Mutations in a minibinder designed against ribosome maturation factor RimM

The target was ribosome maturation factor RimM from Bacteroidota.

Target sequence: MRTIGRIAKTYGFEGAVVVRSESGITGEPQQGEPVFVVTDGIPVPFFTREAYLTTPDTLIISFDDYLTPESVAHLKGCEVRTEAGGESGEDLESLEGFMLTDTNSGLSGHITGVIRNPGQLMAVAVISGEEVLIPLHPDLIISVDRKRKTIRMALPEGLISLND

Starting binder sequence: RSDREKMVELGKEMIEIIEKEGLKVEKVKRQDAPRMIQFTYLIKNKKGEELLLALRGKMKDGKIEKIELYFIN

This is the structural model for those sequences.
Amino acid sequence: MRTIGRIAKTYGFEGAVVVRSESGITGEPQQGEPVFVVTDGIPVPFFTREAYLTTPDTLIISFDDYLTPESVAHLKGCEVRTEAGGESGEDLESLEGFMLTDTNSGLSGHITGVIRNPGQLMAVAVISGEEVLIPLHPDLIISVDRKRKTIRMALPEGLISLND
Amino acid sequence: RSDREKMVELGKEMIEIIEKEGLKVEKVKRQDAPRMIQFTYLIKNKKGEELLLALRGKMKDGKIEKIELYFIN
């Protein structure tokens, strides 16, 4: 993770905050991109709704689901970080068309697409008639069988079955 | 039971799954907003490296609309 700066204050009436950087900010987070606000020693992801630079050292950012100054006031003084860049596994992007099986629930479904989000690959899988976004992270993958075009993952049961 | 309560149960189940796979949950942080509940897990992998997992439930009209899972190194 890479430090952007610290939250100096709330901004406006729609839940934006001012982030100040001592060393400059080289790029705005994109819409939907997580930034990590350090609270209680944990880099908690907040998902960018809108972000823009007003100067090279000042970012105005708002977060999805946080729509009022009151909802973000407690973040004043918190450090803000972004994901460090890294290479993704190109083999994991080739999983479109694979059958994904969740070993915890026994449910399965076809991967209809792979989406690259900042810092992770996401599978779009249709399981029990519902689209589910599943991170393709090596620590969740139990096995990949490229001959049979299957992938086995360990997912929380409720992730898949909450749409029933 | 409410859909928020279903998300709380999912958050507990997530800890069990993480630990069953040989990872260690160091800390958990819960966030609530009118249309969202999120759990952030600070995890150590088998190599002792830190990982973040975020389990995020989005709600519409009091029902779960979408569940997202993020893994960050």

All structures and outcomes described here were computed predictions, and none was measured.

Trial 1 made Q31N in the binder's first strand, where the glutamine had packed against target V44 and F46 and hydrogen-bonded to target Y66. The predicted binding outcome, compared with the starting design, was a gain, and this sequence became the reference. The shorter asparagine only grazed those residues, while binder T40 picked up target I42. The reduced contact at position 31 did not explain the gain, though a small adjustment of the sheet may have contributed.

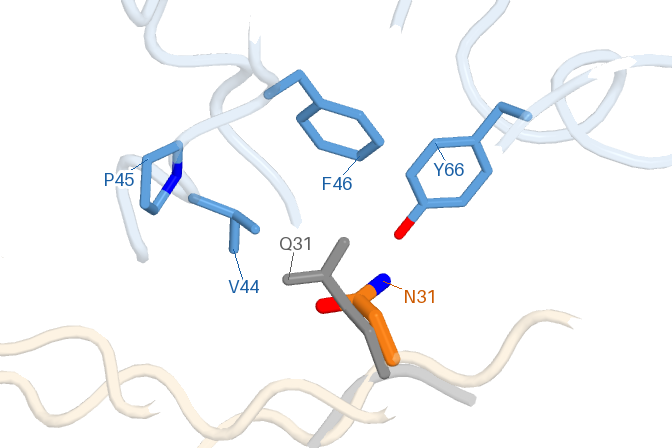
Binder Q31N beside target V44, P45, F46 and Y66, with the old side chain gray, the new one orange and target residues blue. Each close-up shows one of several predicted models, with close polar atoms joined by dashes; the text counts only contacts that most of the models share.

Trial 2 combined L10V in the binder's helix with T40I in its second strand. L10 had rested on target P156, G158 and L162, and T40 on target I42, V44 and P45. The sequence containing both was predicted to bind far more loosely, and was dropped. No reliable bound arrangement emerged, so the new contacts were unknown. Valine may have underfilled one site or isoleucine crowded the other.

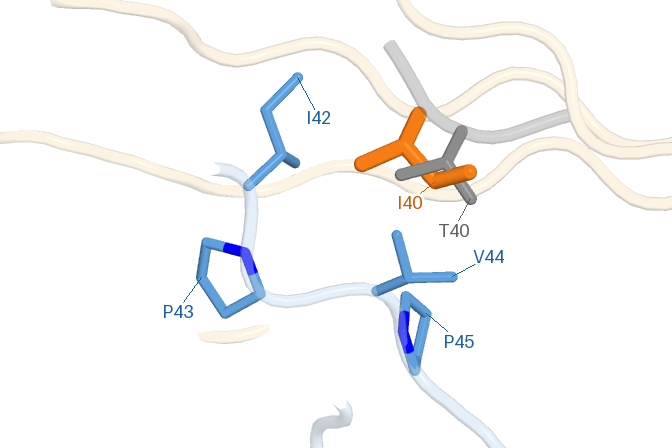
Binder T40I with target I42, P43, V44 and P45.

Trial 3 paired M36L in the second strand with I72K in the fourth. M36 had lain against target D65 and Y66, and I72 against target F36 and E83. The computed result was tighter binding, and both mutations entered the reference. L36 kept the methionine's partners. K72 kept the isoleucine's, reached target M1 and formed a salt bridge with E83, while binder Y70 gained target F36 and P45. Lysine plausibly suited this site because its carbon chain could lie on the aromatic ring while its charge met the acid, although neither mutation was tested alone.

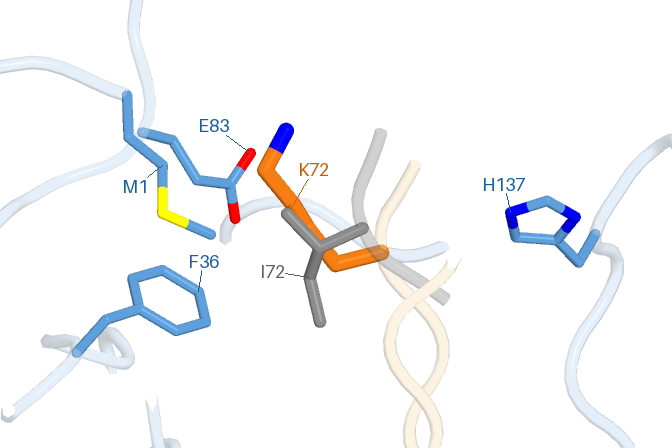
Binder I72K with target M1, F36, E83 and H137.

Trial 4 introduced L52M in the third strand and N73S at the binder's C-terminus. L52 had packed against target F36 and P43, and N73 had brushed target H137. With these mutations, the binder was expected to grip more loosely than the reference, so neither was kept. M52 retained F36 but exchanged P43 for P45, and S73 still only skimmed H137. Binder K72 lost target M1 and F36, suggesting that packing around F36 had been disturbed.

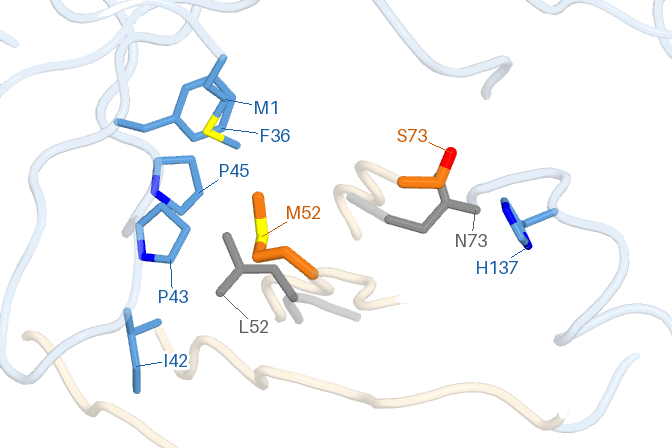
Binder L52M and N73S with target M1, F36, I42, P43, P45 and H137.

Trial 5 tested K58Y in the third strand with K72Q. Binder K58 had formed a salt bridge with target D65, and K72 another with target E83, besides touching target M1 and F36. The prediction was that the pair weakened binding greatly, and the reference stood. Y58 hardly reached D65. Q72 stayed on F36 and hydrogen-bonded to E83 but lost M1. Removing positive charge opposite these acids was the likely cause, though each mutation's share was unknown.

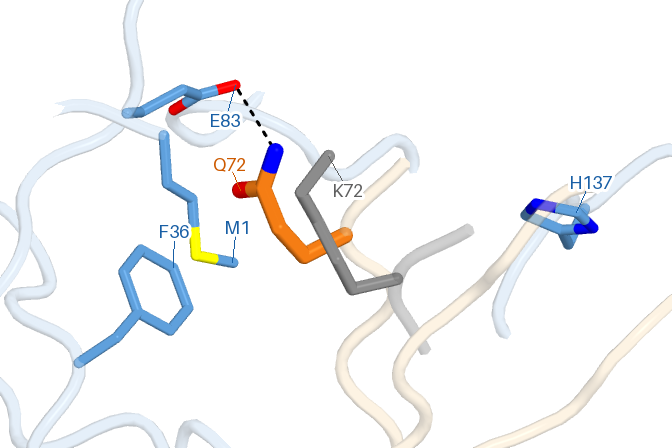
Binder K72Q with target M1, F36, E83 and H137.

Trial 6 made E21L in the helix and A54F in the third strand. E21 had been in marginal contact with target N104, while A54 had sat against target P45. Given these mutations, the model expected greatly diminished binding, and they were discarded. It could not place the binder with confidence. A phenyl ring may not have fitted where a methyl group had met the proline, but E21L could also have contributed.

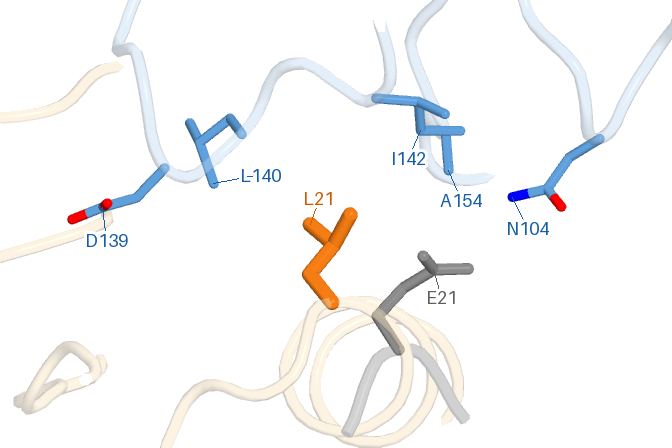
Binder E21L with target N104, D139, L140, I142 and A154.

Trial 7 made Q38L alone, replacing a second-strand glutamine that had hydrogen-bonded to the backbone of target P45. Against the reference, the predicted outcome was a large loss, and Q38 stayed. Leucine made only glancing contact with target V44, P45 and Y66, and binder K27 lost its hydrogen bond to the backbone of target D40. The site probably needed a polar group to satisfy the target's backbone, which leucine could not supply.

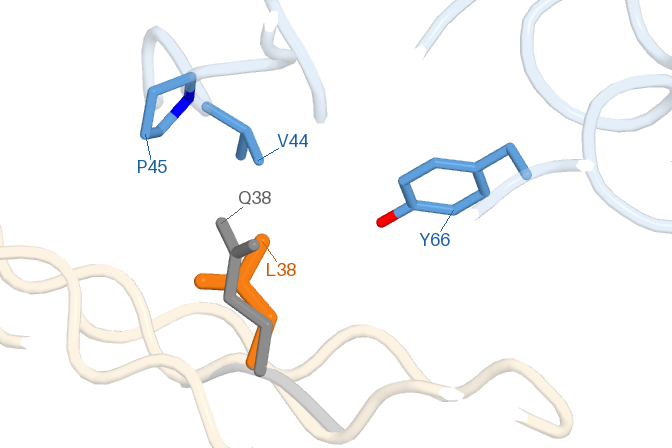
Binder Q38L with target V44, P45 and Y66.

Trial 8 made A54I alone, at the alanine that had packed against target P45. This sequence was modelled as binding far more loosely and was set aside. Isoleucine still touched P45, but binder Y70 lost target P34, F36 and P45. The larger, branched side chain probably displaced the tyrosine from that patch, a crowding effect also consistent with the A54F result.

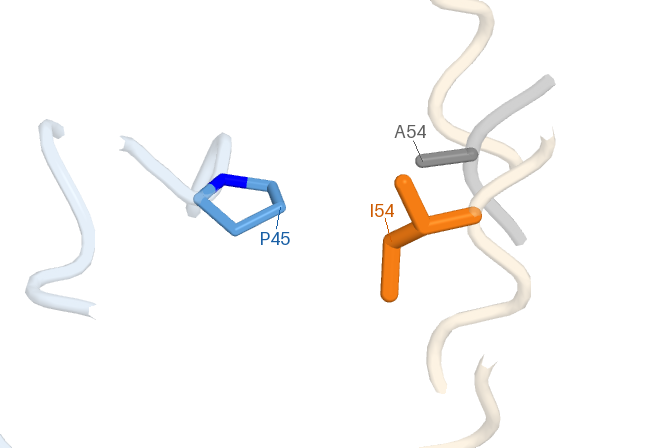
Binder A54I against target P45.

Trial 9 combined A33V in the first strand with D61N in a loop. A33 had touched target Y66, and D61 had made no lasting target contact. Tighter binding was computed for the pair, which joined the reference. V33 remained on Y66, N61 stayed clear of the target, and binder R35 gained contact with target D65. Valine may have covered the tyrosine ring better, or removing a negative charge may have helped against an acidic surface.

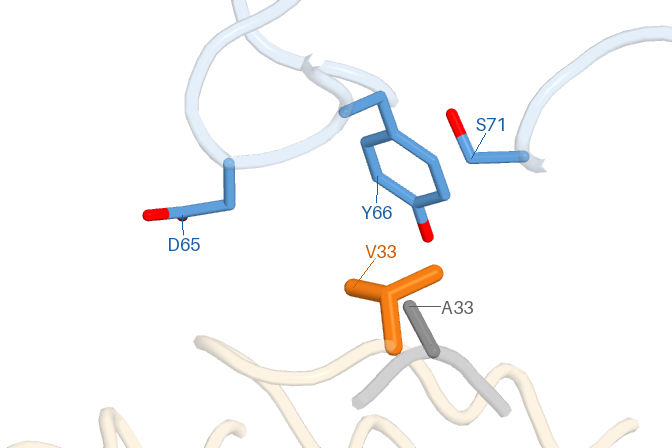
Binder A33V with target D65, Y66 and S71.

Trial 10 placed K29R and N31V in the first strand. K29 had formed a salt bridge with target D40 and packed against target V44, while N31 had lightly touched target V44, F46, Y66 and H74. Once both were made, the predicted grip was looser than the reference's, and they were not retained. R29 kept the lysine's contacts and added a hydrogen bond to target T39, and V31 settled against Y66. These added contacts left the loss unexplained.

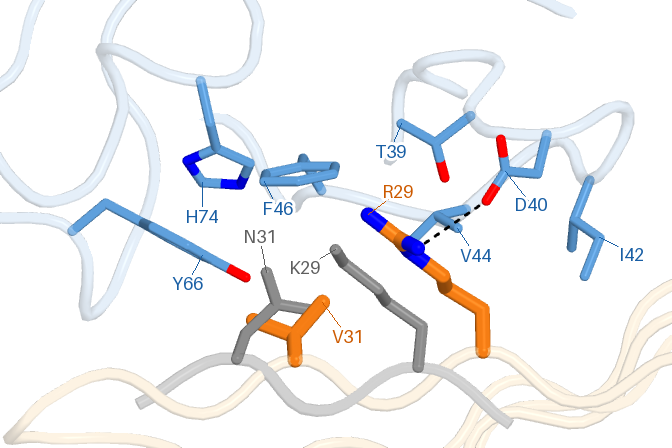
Binder K29R and N31V with target T39, D40, I42, V44, F46, Y66 and H74.

Trial 11 paired R35K in a loop with F71R in the fourth strand. R35 had lain against target D65 and L67, and F71 against target P135, H137 and L140. The prediction was that binding stayed about the same, so the reference remained. K35 kept the arginine's partners, whereas R71 found no stable contact. The binder also shifted on the target, making this weak evidence that the phenylalanine was dispensable.

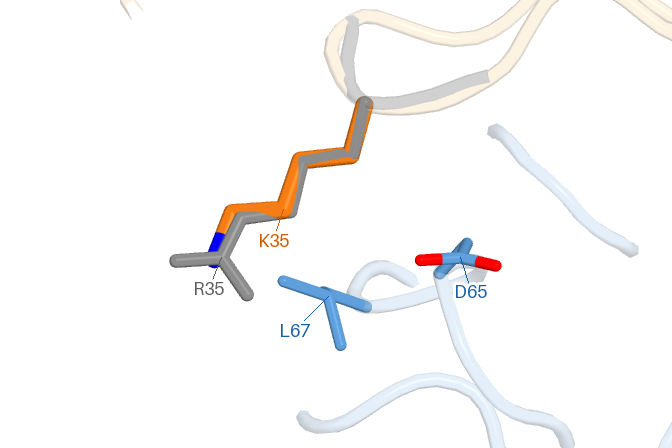
Binder R35K with target D65 and L67.

Trial 12 tested L42F in the second strand with Y70W in the fourth. L42 had just reached target G41. Y70 had packed against target P34, F36, P45, F47 and Q120 and hydrogen-bonded to target E83. The model expected diminished binding, and neither mutation was carried forward. F42 met target I42, and W70 kept the tyrosine's packing partners but lost the hydrogen bond. Binder T40 also lost target I42, and binder A54 lost target P45. The missing hydroxyl or the added bulk at either position could have been responsible.

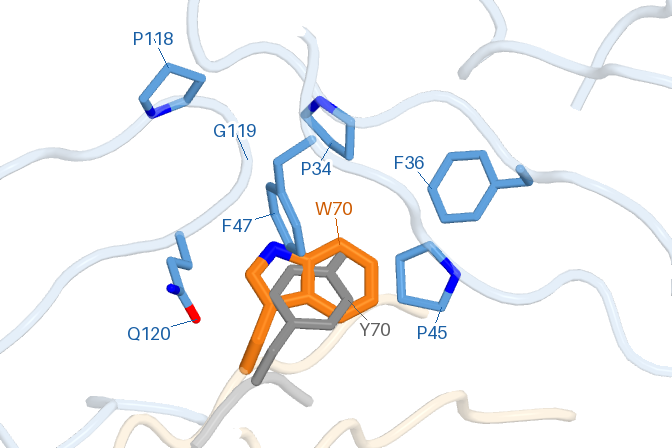
Binder Y70W with target P34, F36, P45, F47, P118, G119 and Q120.

Trial 13 made G11A in the helix together with V33L. G11 had lacked a consistent target contact, and V33 had rested on target Y66. The computed outcome relative to the reference was a loss, and both were dropped. A11 remained off the interface. L33 touched target D65 as well as Y66, while binder R35 lost D65. Leucine may have intruded between the arginine and the acid, though an effect of G11A within the binder could not be excluded.

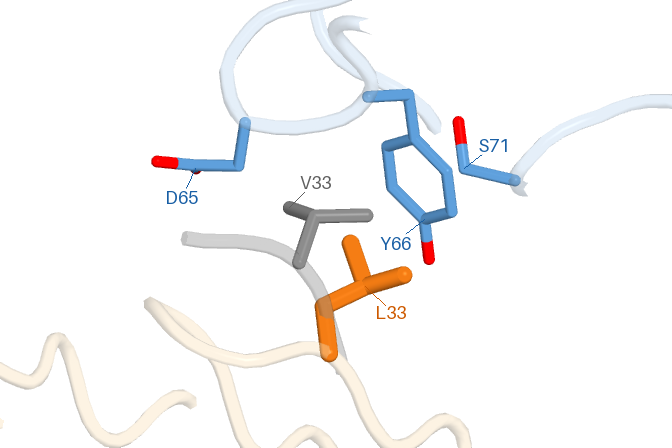
Binder V33L with target D65, Y66 and S71.

Trial 14 combined R35E with A54N. Binder R35 had contacted target D65 and L67, and A54 had contacted target P45. The resulting sequence was predicted to bind far more loosely, leaving the reference in place. Both new residues kept those neighbors, but binder Q38 traded its hydrogen bond to the P45 backbone for one to target Y66. Glutamate was probably repelled by D65, and asparagine may have crowded P45, as isoleucine had seemed to. Either could have accounted for the drop.

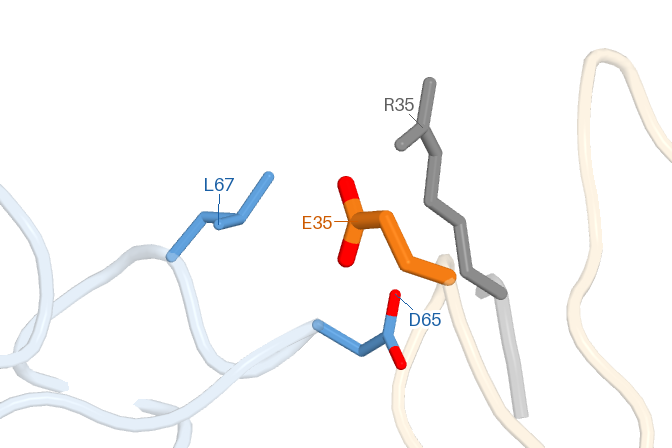
Binder R35E with target D65 and L67.

Trial 15 introduced L10Y and K29A. Binder L10 by then only grazed target L162, while K29 had held its salt bridge to target D40 and its contact with target V44. Computed binding was essentially unaltered, and the reference was kept. Y10 had no persistent target contact, and A29 merely brushed target I42 and V44. The salt bridge may have been inessential, although the binder moved and could have compensated for its loss.

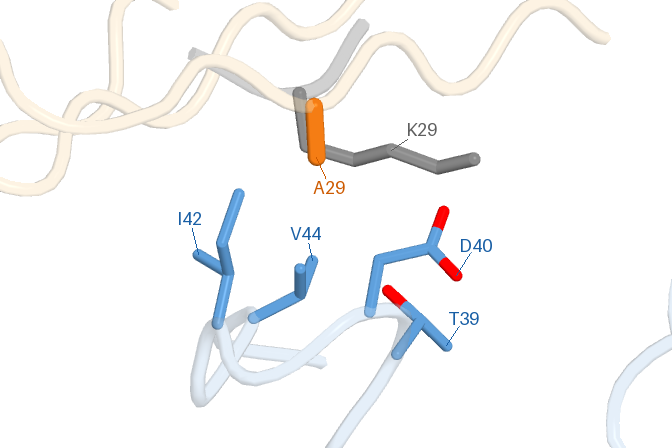
Binder K29A with target T39, D40, I42 and V44.

Trial 16 paired E21D with L52I. Binder E21 had made no regular contact with the target in this reference, and L52 had packed against target F36 and P43. With both made, the binder was expected to grip about as tightly as before, and neither was adopted. D21 stayed off the target, and I52 kept P43 but lost F36. The binder's position changed, so the apparent tolerance of isoleucine was uncertain.

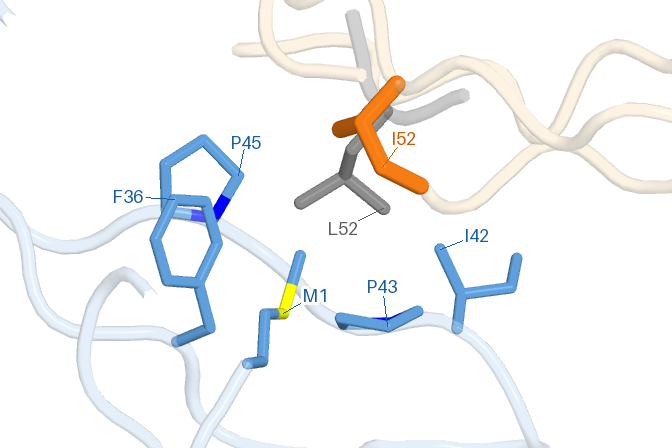
Binder L52I with target M1, F36, I42, P43 and P45.

The best design overall was the reference from trial 9, carrying Q31N, A33V, M36L, D61N and I72K. It was predicted to bind far better than the starting design, with a confidently modelled interface.

Final binder sequence: RSDREKMVELGKEMIEIIEKEGLKVEKVKRNDVPRLIQFTYLIKNKKGEELLLALRGKMKNGKIEKIELYFKN

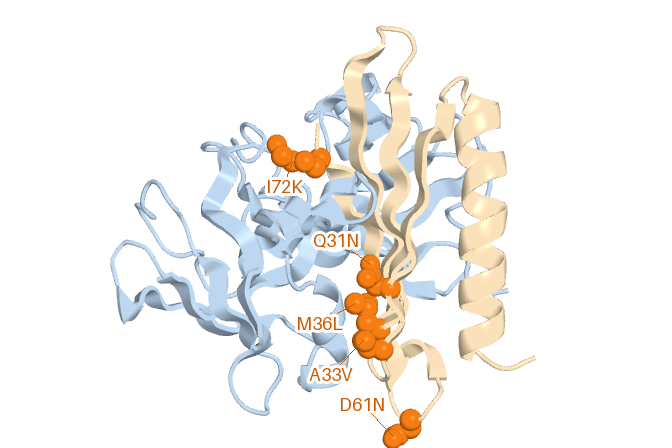
The final complex, with the target pale blue, the binder pale orange and the side chains that differ from the start as orange spheres.

The predictions favored a binder whose sheet fitted closely over target F36 and the stretch from I42 to F47. The clearest requirements, supported by single mutations, lay at target P45: a glutamine at binder position 38 to hydrogen-bond with its backbone, and a small alanine at 54 against its ring. That alanine appeared to leave room for binder Y70, which covered the neighboring prolines and aromatics and hydrogen-bonded to target E83. Binder T40 and L52 completed this patch. At position 31, asparagine was preferred to glutamine despite touching less.

Around this center, on the less certain evidence of paired mutations, the predictions favored positive side chains at binder 35 and 58 near target D65 and at 72 near target E83, with valine at 33 and leucine at 36 against target Y66. Binder K29 and F71 also contacted the target, but replacing them made little predicted difference in designs that shifted position. The changes to avoid were a larger residue at 54 and a nonpolar one at 38, and probably also a negative charge facing target D65, removal of the lysines at 58 and 72 together, and extra bulk around target F36 and P45.